Designing a minibinder against a bacterial DUF2508 protein

The target is a DUF2508 domain-containing protein from bacteria. Its binding site is mostly helical and mixes hydrophobic side chains with polar and charged ones. All structures and binding changes described here are computed, not measured.

Target sequence: MKKRKTSVNYEEKYLLSELKSTRNALAAAYSNFDYALDPYLIDSSIYELNSVQKRYMFLLERAKESNVEIPAEML

Starting binder, 77 residues: DRDEAEARRFFRRVLRRYFEILEAFRNGEISQAEAEEMLDDLAEEVIRRARENPAVRRFLPIVRGLFALFRLLDYLQ

Predicted complex (target, then binder):
Amino acid sequence: MKKRKTSVNYEEKYLLSELKSTRNALAAAYSNFDYALDPYLIDSSIYELNSVQKRYMFLLERAKESNVEIPAEML
Amino acid sequence: DRDEAEARRFFRRVLRRYFEILEAFRNGEISQAEAEEMLDDLAEEVIRRARENPAVRRFLPIVRGLFALFRLLDYLQ
Repeated sequence: MKKRKTSVNYEEKYLLSELKSTRNALAAAYSNFDYALDPYLIDSSIYELNSVQKRYMFLLERAKESNVEIPAEML
Repeated sequence: DRDEAEARRFFRRVLRRYFEILEAFRNGEISQAEAEEMLDDLAEEVIRRARENPAVRRFLPIVRGLFALFRLLDYLQ
């Protein structure tokens, strides 16, 4: 039988960890686009920006639905 | 390609402007209504530039996402 989860919410911990990781990935994706000079890399970076942005939005929506309090530095 | 390079430069300018508006709003320097008006003006500029330079169109989904992100961040406050 699993222990009580009210003081340690695994979904909340996962969401906050993923939000931080994804926000950092978004900043990195912007930087990659900014520095890309090769047309193939530029195309790749645009797809990456789209993908990471959508994942960040998804995680924010999940946090909203779950009433997870998000630290300002993750926004 | 000249059009592609121009589109990239324009998109970089759009990103800078977006984050300037977002920061001003979060710092209380402008109201939500002022921020939305500025973002609407920015969106109109993007649409106009996309008609002039088709290479800009590939950035439209990213720009749409930024505006949706603003509304979500505002809601979460």

The binder initially meets the target through helices 1 and 3. Helix 1 lies against target Y30, F33, D34 and I42 and reaches L75, while helix 3 follows the target surface from D43 to K64. Each variant is made from the best design so far and compared with it.

The first replacement is I62->A in helix 3, and the result is predicted to bind more loosely than the starting design. Binder I62 rests against target L49 and N50 and has a backbone hydrogen bond with Q53. Alanine yields no reliable pose, probably because a methyl group cannot supply the same packing.

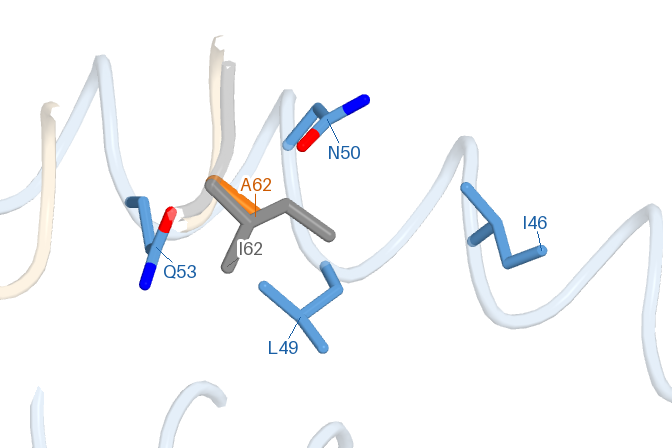
I62->A beside target I46, L49, N50 and Q53, with the old side chain gray, the new one orange and target residues blue. Dashes in these pictures mark polar contacts in a single prediction; the text counts only contacts that most of the models share.

The model estimates that L69->Y greatly diminishes binding. In helix 3, L69 sits against target Y56 and M57. With tyrosine the binder cannot be placed confidently, which suggests that the ring is too large for this space.

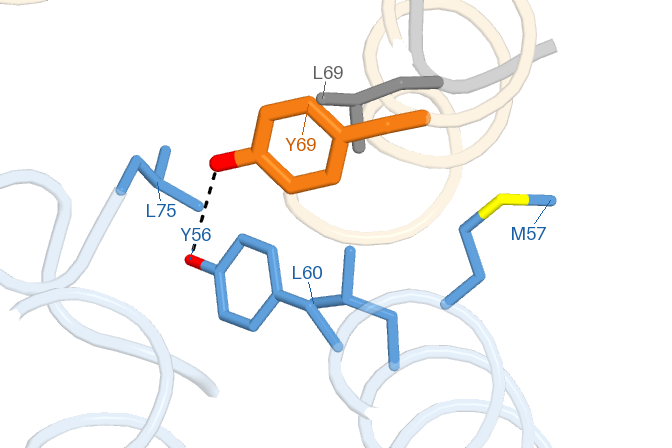
L69->Y with target Y56, M57, L60 and L75.

The L72->A variant is expected to leave the binder less able to bind. Late in helix 3, L72 contacts target M57, L60 and E61. The alanine complex is uncertain, but lost hydrophobic contact is a plausible cause.

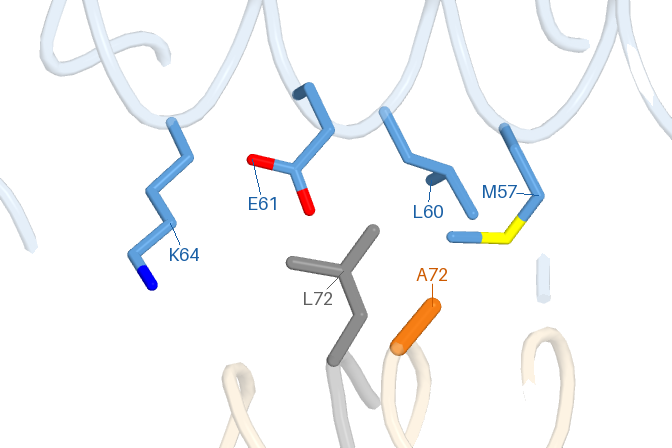
L72->A with target M57, L60, E61 and K64.

The R26->V variant is a weaker binder in the prediction. From helix 1, R26 reaches the target's last residue, L75. Short, branched valine may not span that distance, though there is no dependable pose to confirm it.

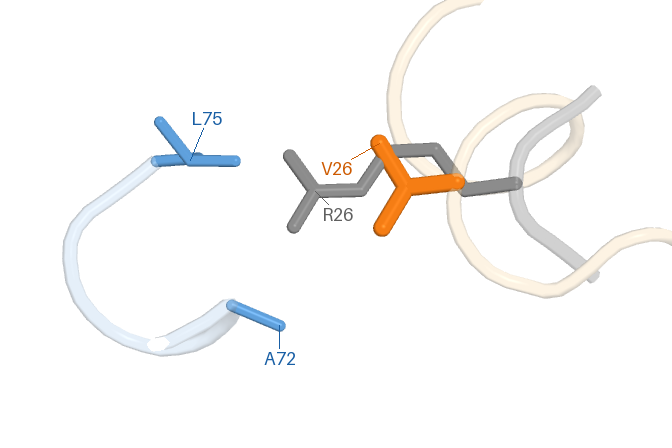
R26->V near target A72 and L75.

For L72->Y, the prediction in short is worse binding. The leucine's fit against target M57, L60 and E61 gives way to an uncertain arrangement. Since alanine also loses ground, the position seems to suit a medium-sized aliphatic side chain.

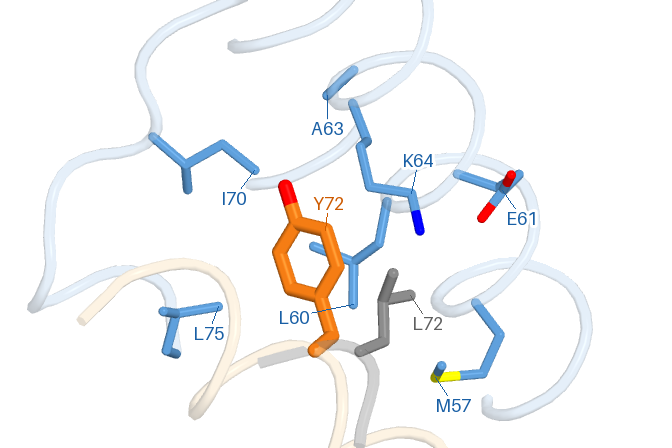
L72->Y among target M57, L60, E61, A63, K64, I70 and L75.

Under I62->Y, predicted affinity moves sharply downward. No trustworthy pose emerges, and tyrosine may crowd target L49 and N50, where isoleucine fits. Neither shrinking nor enlarging this residue has helped, and the starting design remains the best design so far.

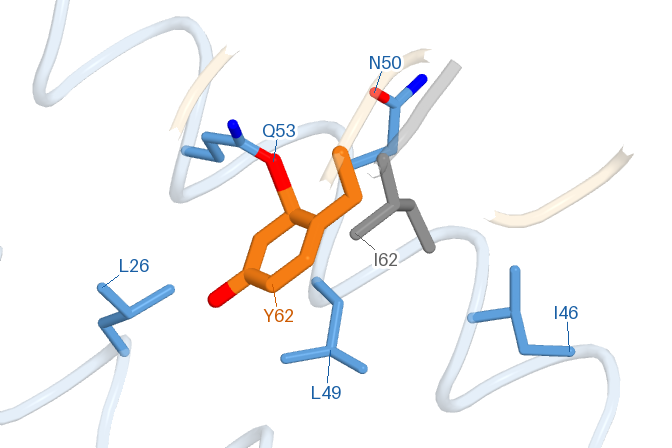
I62->Y among target L26, I46, L49, N50 and Q53.

Next comes F59->N/I62->A/A68->S, all in helix 3, and the result is modelled as a far looser binder. Beforehand, binder F59 covers target F33 and I46, binder I62 meets target L49 and N50, and binder A68 only grazes target M57. Removing so much hydrophobic surface probably undermines the interface, but the pose is unreliable. I62->A is unfavorable alone, and the effects of the other two cannot be separated.

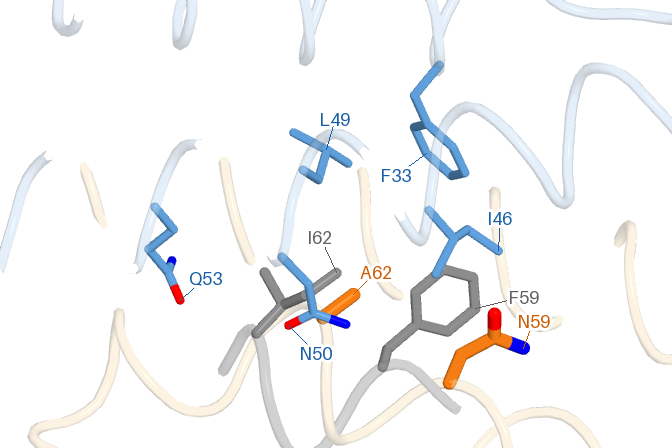
I62->A and F59->N, laid onto the earlier design's pose, with target F33, I46, L49, N50 and Q53.

The model estimates that R26->M leaves binding about the same. Methionine lies against target L75 just as arginine does. Taken with the valine result, this suggests that length and flexibility matter more here than charge. The starting design is kept.

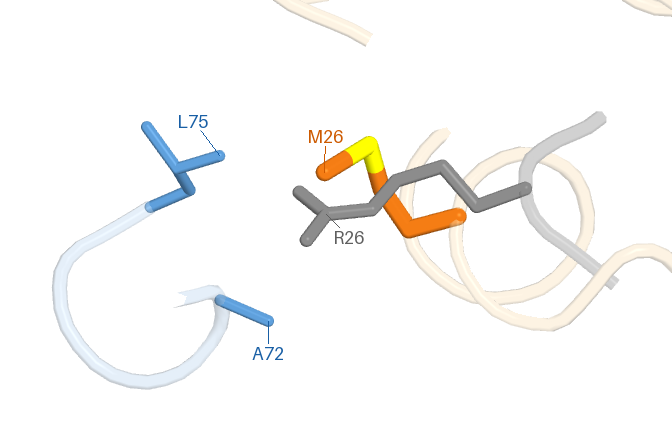
R26->M near target A72 and L75.

The G65->N variant is expected to leave the binder better able to bind. In the middle of helix 3, glycine only brushes target Q53 and M57. Asparagine packs against both and hydrogen-bonds to target N50 and Q53, so its amide appears to fill a gap while pairing with the target's amides. Binder R8 also gains a hydrogen bond to the backbone of target A36. N65 is carried forward.

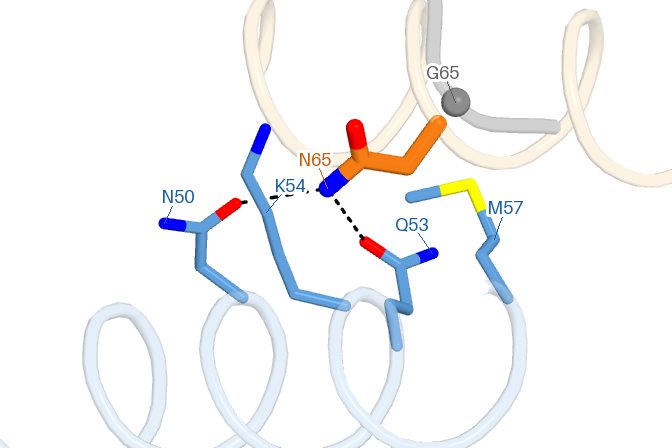
G65->N with target N50, Q53, K54 and M57.

The F59->Y variant is a stronger predicted binder than the best design so far. Tyrosine keeps an aromatic ring against target F33 and I46, and binder R12 recovers a hydrogen bond to the backbone of target D34 that the starting design had. The new hydroxyl has no evident partner, so the local contacts do not explain the gain. Y59 is retained.

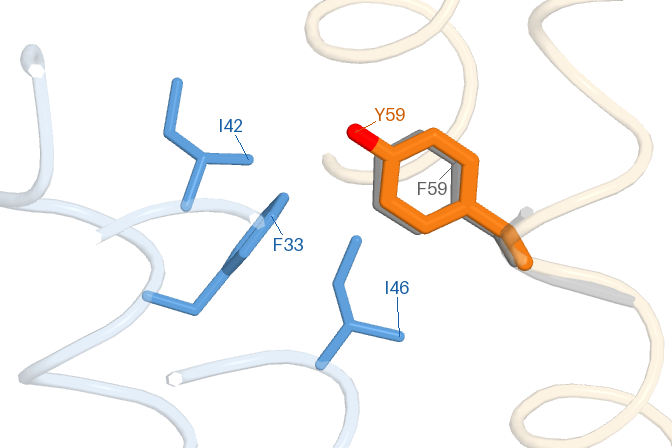
F59->Y with target F33, I42 and I46.

For R12->K, the prediction in short is better binding. In helix 1, lysine preserves arginine's packing, salt bridge and backbone hydrogen bond with target D34, and adds contact with target F33. Binder R8 gains a hydrogen bond to the backbone of that phenylalanine. The slimmer cation may let this patch settle more closely, and K12 joins the design.

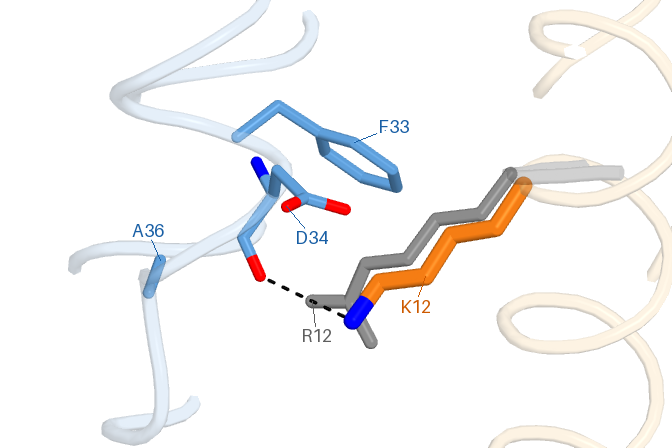
R12->K with target F33, D34 and A36.

Under R8->L, computed affinity moves downward. Leucine still touches target F33 and I42 from helix 1, but its side chain cannot donate arginine's hydrogen bonds to the target backbone at F33 and A36. That loss seems to outweigh new packing between binder I62 and target Q53. R8 stays.

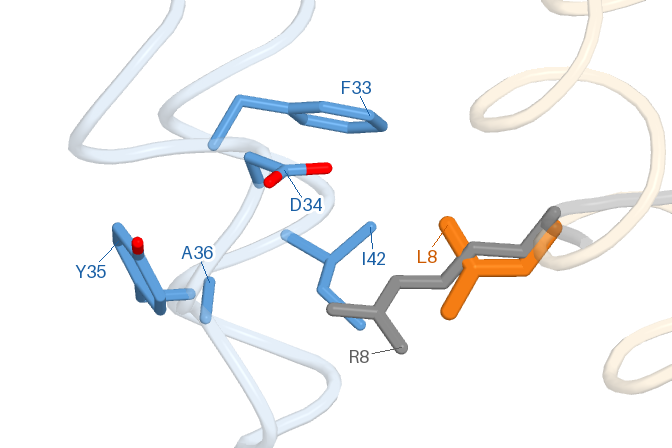
R8->L with target F33, D34, Y35, A36 and I42.

The next replacement is R26->Y, and the result is predicted to bind more loosely. In the best design so far, R26 leans on target L75 and also hydrogen-bonds to the target backbone at A72 and L75. Tyrosine holds no lasting contact, perhaps because a rigid ring cannot follow the target's tail as arginine or methionine can. R26 is kept.

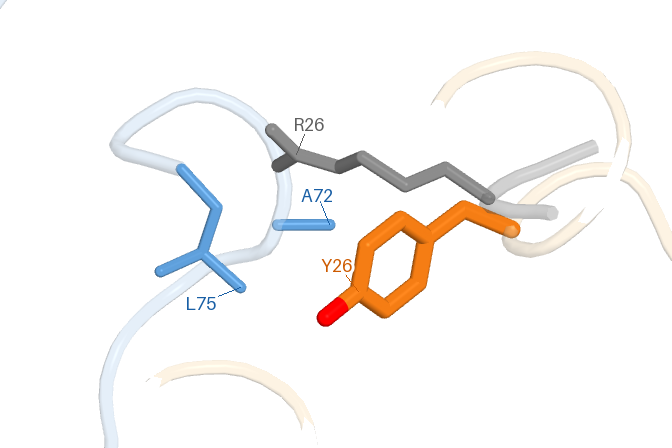
R26->Y near target A72 and L75.

The model estimates that R16->D/Q32->S/L69->I boosts binding. Binder positions 16, in helix 1, and 32, in helix 2, have no persistent contact with the target before or after. I69 touches target Q53, Y56 and M57, as L69 does by this stage. A subtler fit or the altered charge could contribute, but the contacts do not explain the gain and no single replacement can be credited. All three are carried forward.

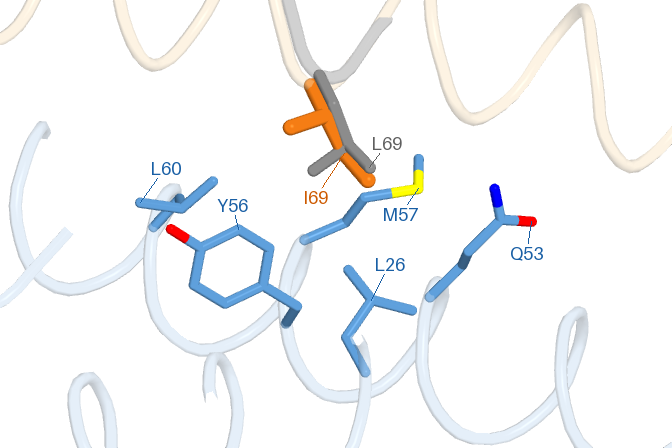
L69->I among target L26, Q53, Y56, M57 and L60.

The Y75->F variant is expected to leave the binder about as able to bind. Near the end of helix 3, either ring lies against target K64, so the hydroxyl seems to add little. The binder keeps Y75.

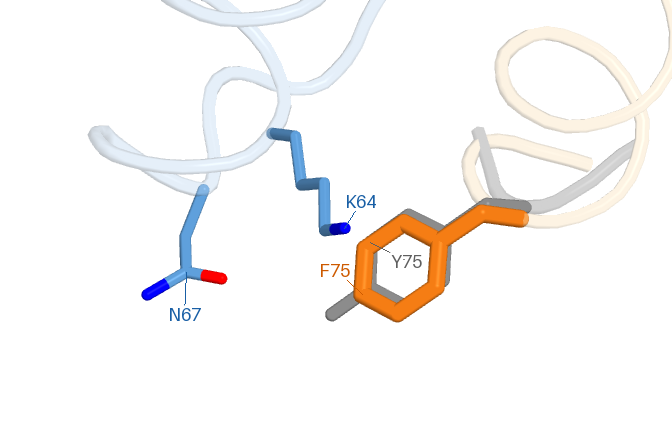
Y75->F with target K64 and N67.

The I62->L variant is scarcely different from the best design so far in predicted binding. Leucine maintains the packing with target L49 and N50 and the backbone hydrogen bond with Q53, though it loses the contact isoleucine now makes with target I46. Given the alanine and tyrosine results, size appears to matter more than branching. I62 stays.

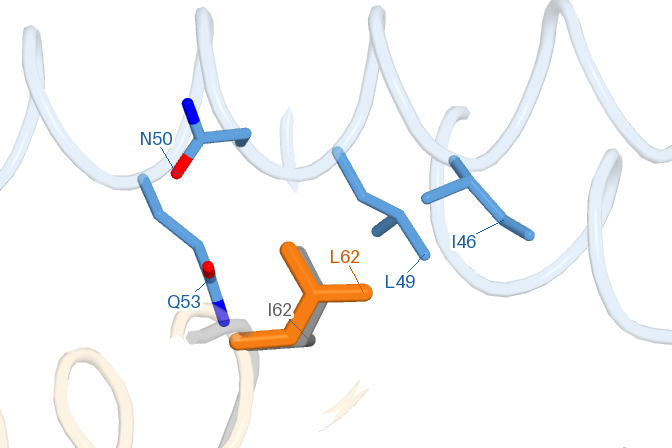
I62->L with target I46, L49, N50 and Q53.

The best design overall carries R12->K/R16->D/Q32->S/F59->Y/G65->N/L69->I. It is predicted to bind far better than the starting design, and its interface is modelled with confidence.

Final sequence: DRDEAEARRFFKRVLDRYFEILEAFRNGEISSAEAEEMLDDLAEEVIRRARENPAVRRYLPIVRNLFAIFRLLDYLQ

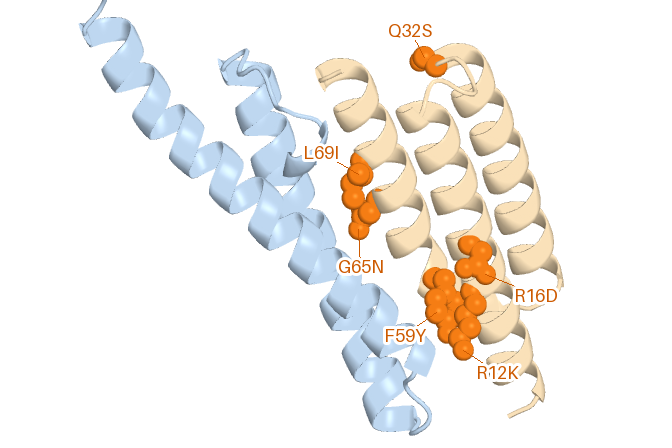
The final complex, with the target pale blue, the binder pale orange and side chains that differ from the start as orange spheres.

Against this target, the predictions favor medium-sized aliphatic side chains along binder helix 3: isoleucine or leucine at 62 facing target L49 and N50, isoleucine or leucine at 69 facing target Y56 and M57, and leucine at 72 facing target M57 and L60. Between them, asparagine at 65 pairs with target N50 and Q53. Aromatic rings flank this row, with tyrosine preferred at 59 and either tyrosine or phenylalanine accepted at 75.

On helix 1, the predictions favor arginine at 8 to hydrogen-bond with the target backbone, lysine at 12 to pair with target D34, and a long, flexible side chain at 26 to reach target L75. They disfavor alanine at binder positions 62 and 72, tyrosine at 62, 69 and 72, valine or tyrosine at 26, and trading the hydrogen bonds of R8 for hydrophobic packing alone.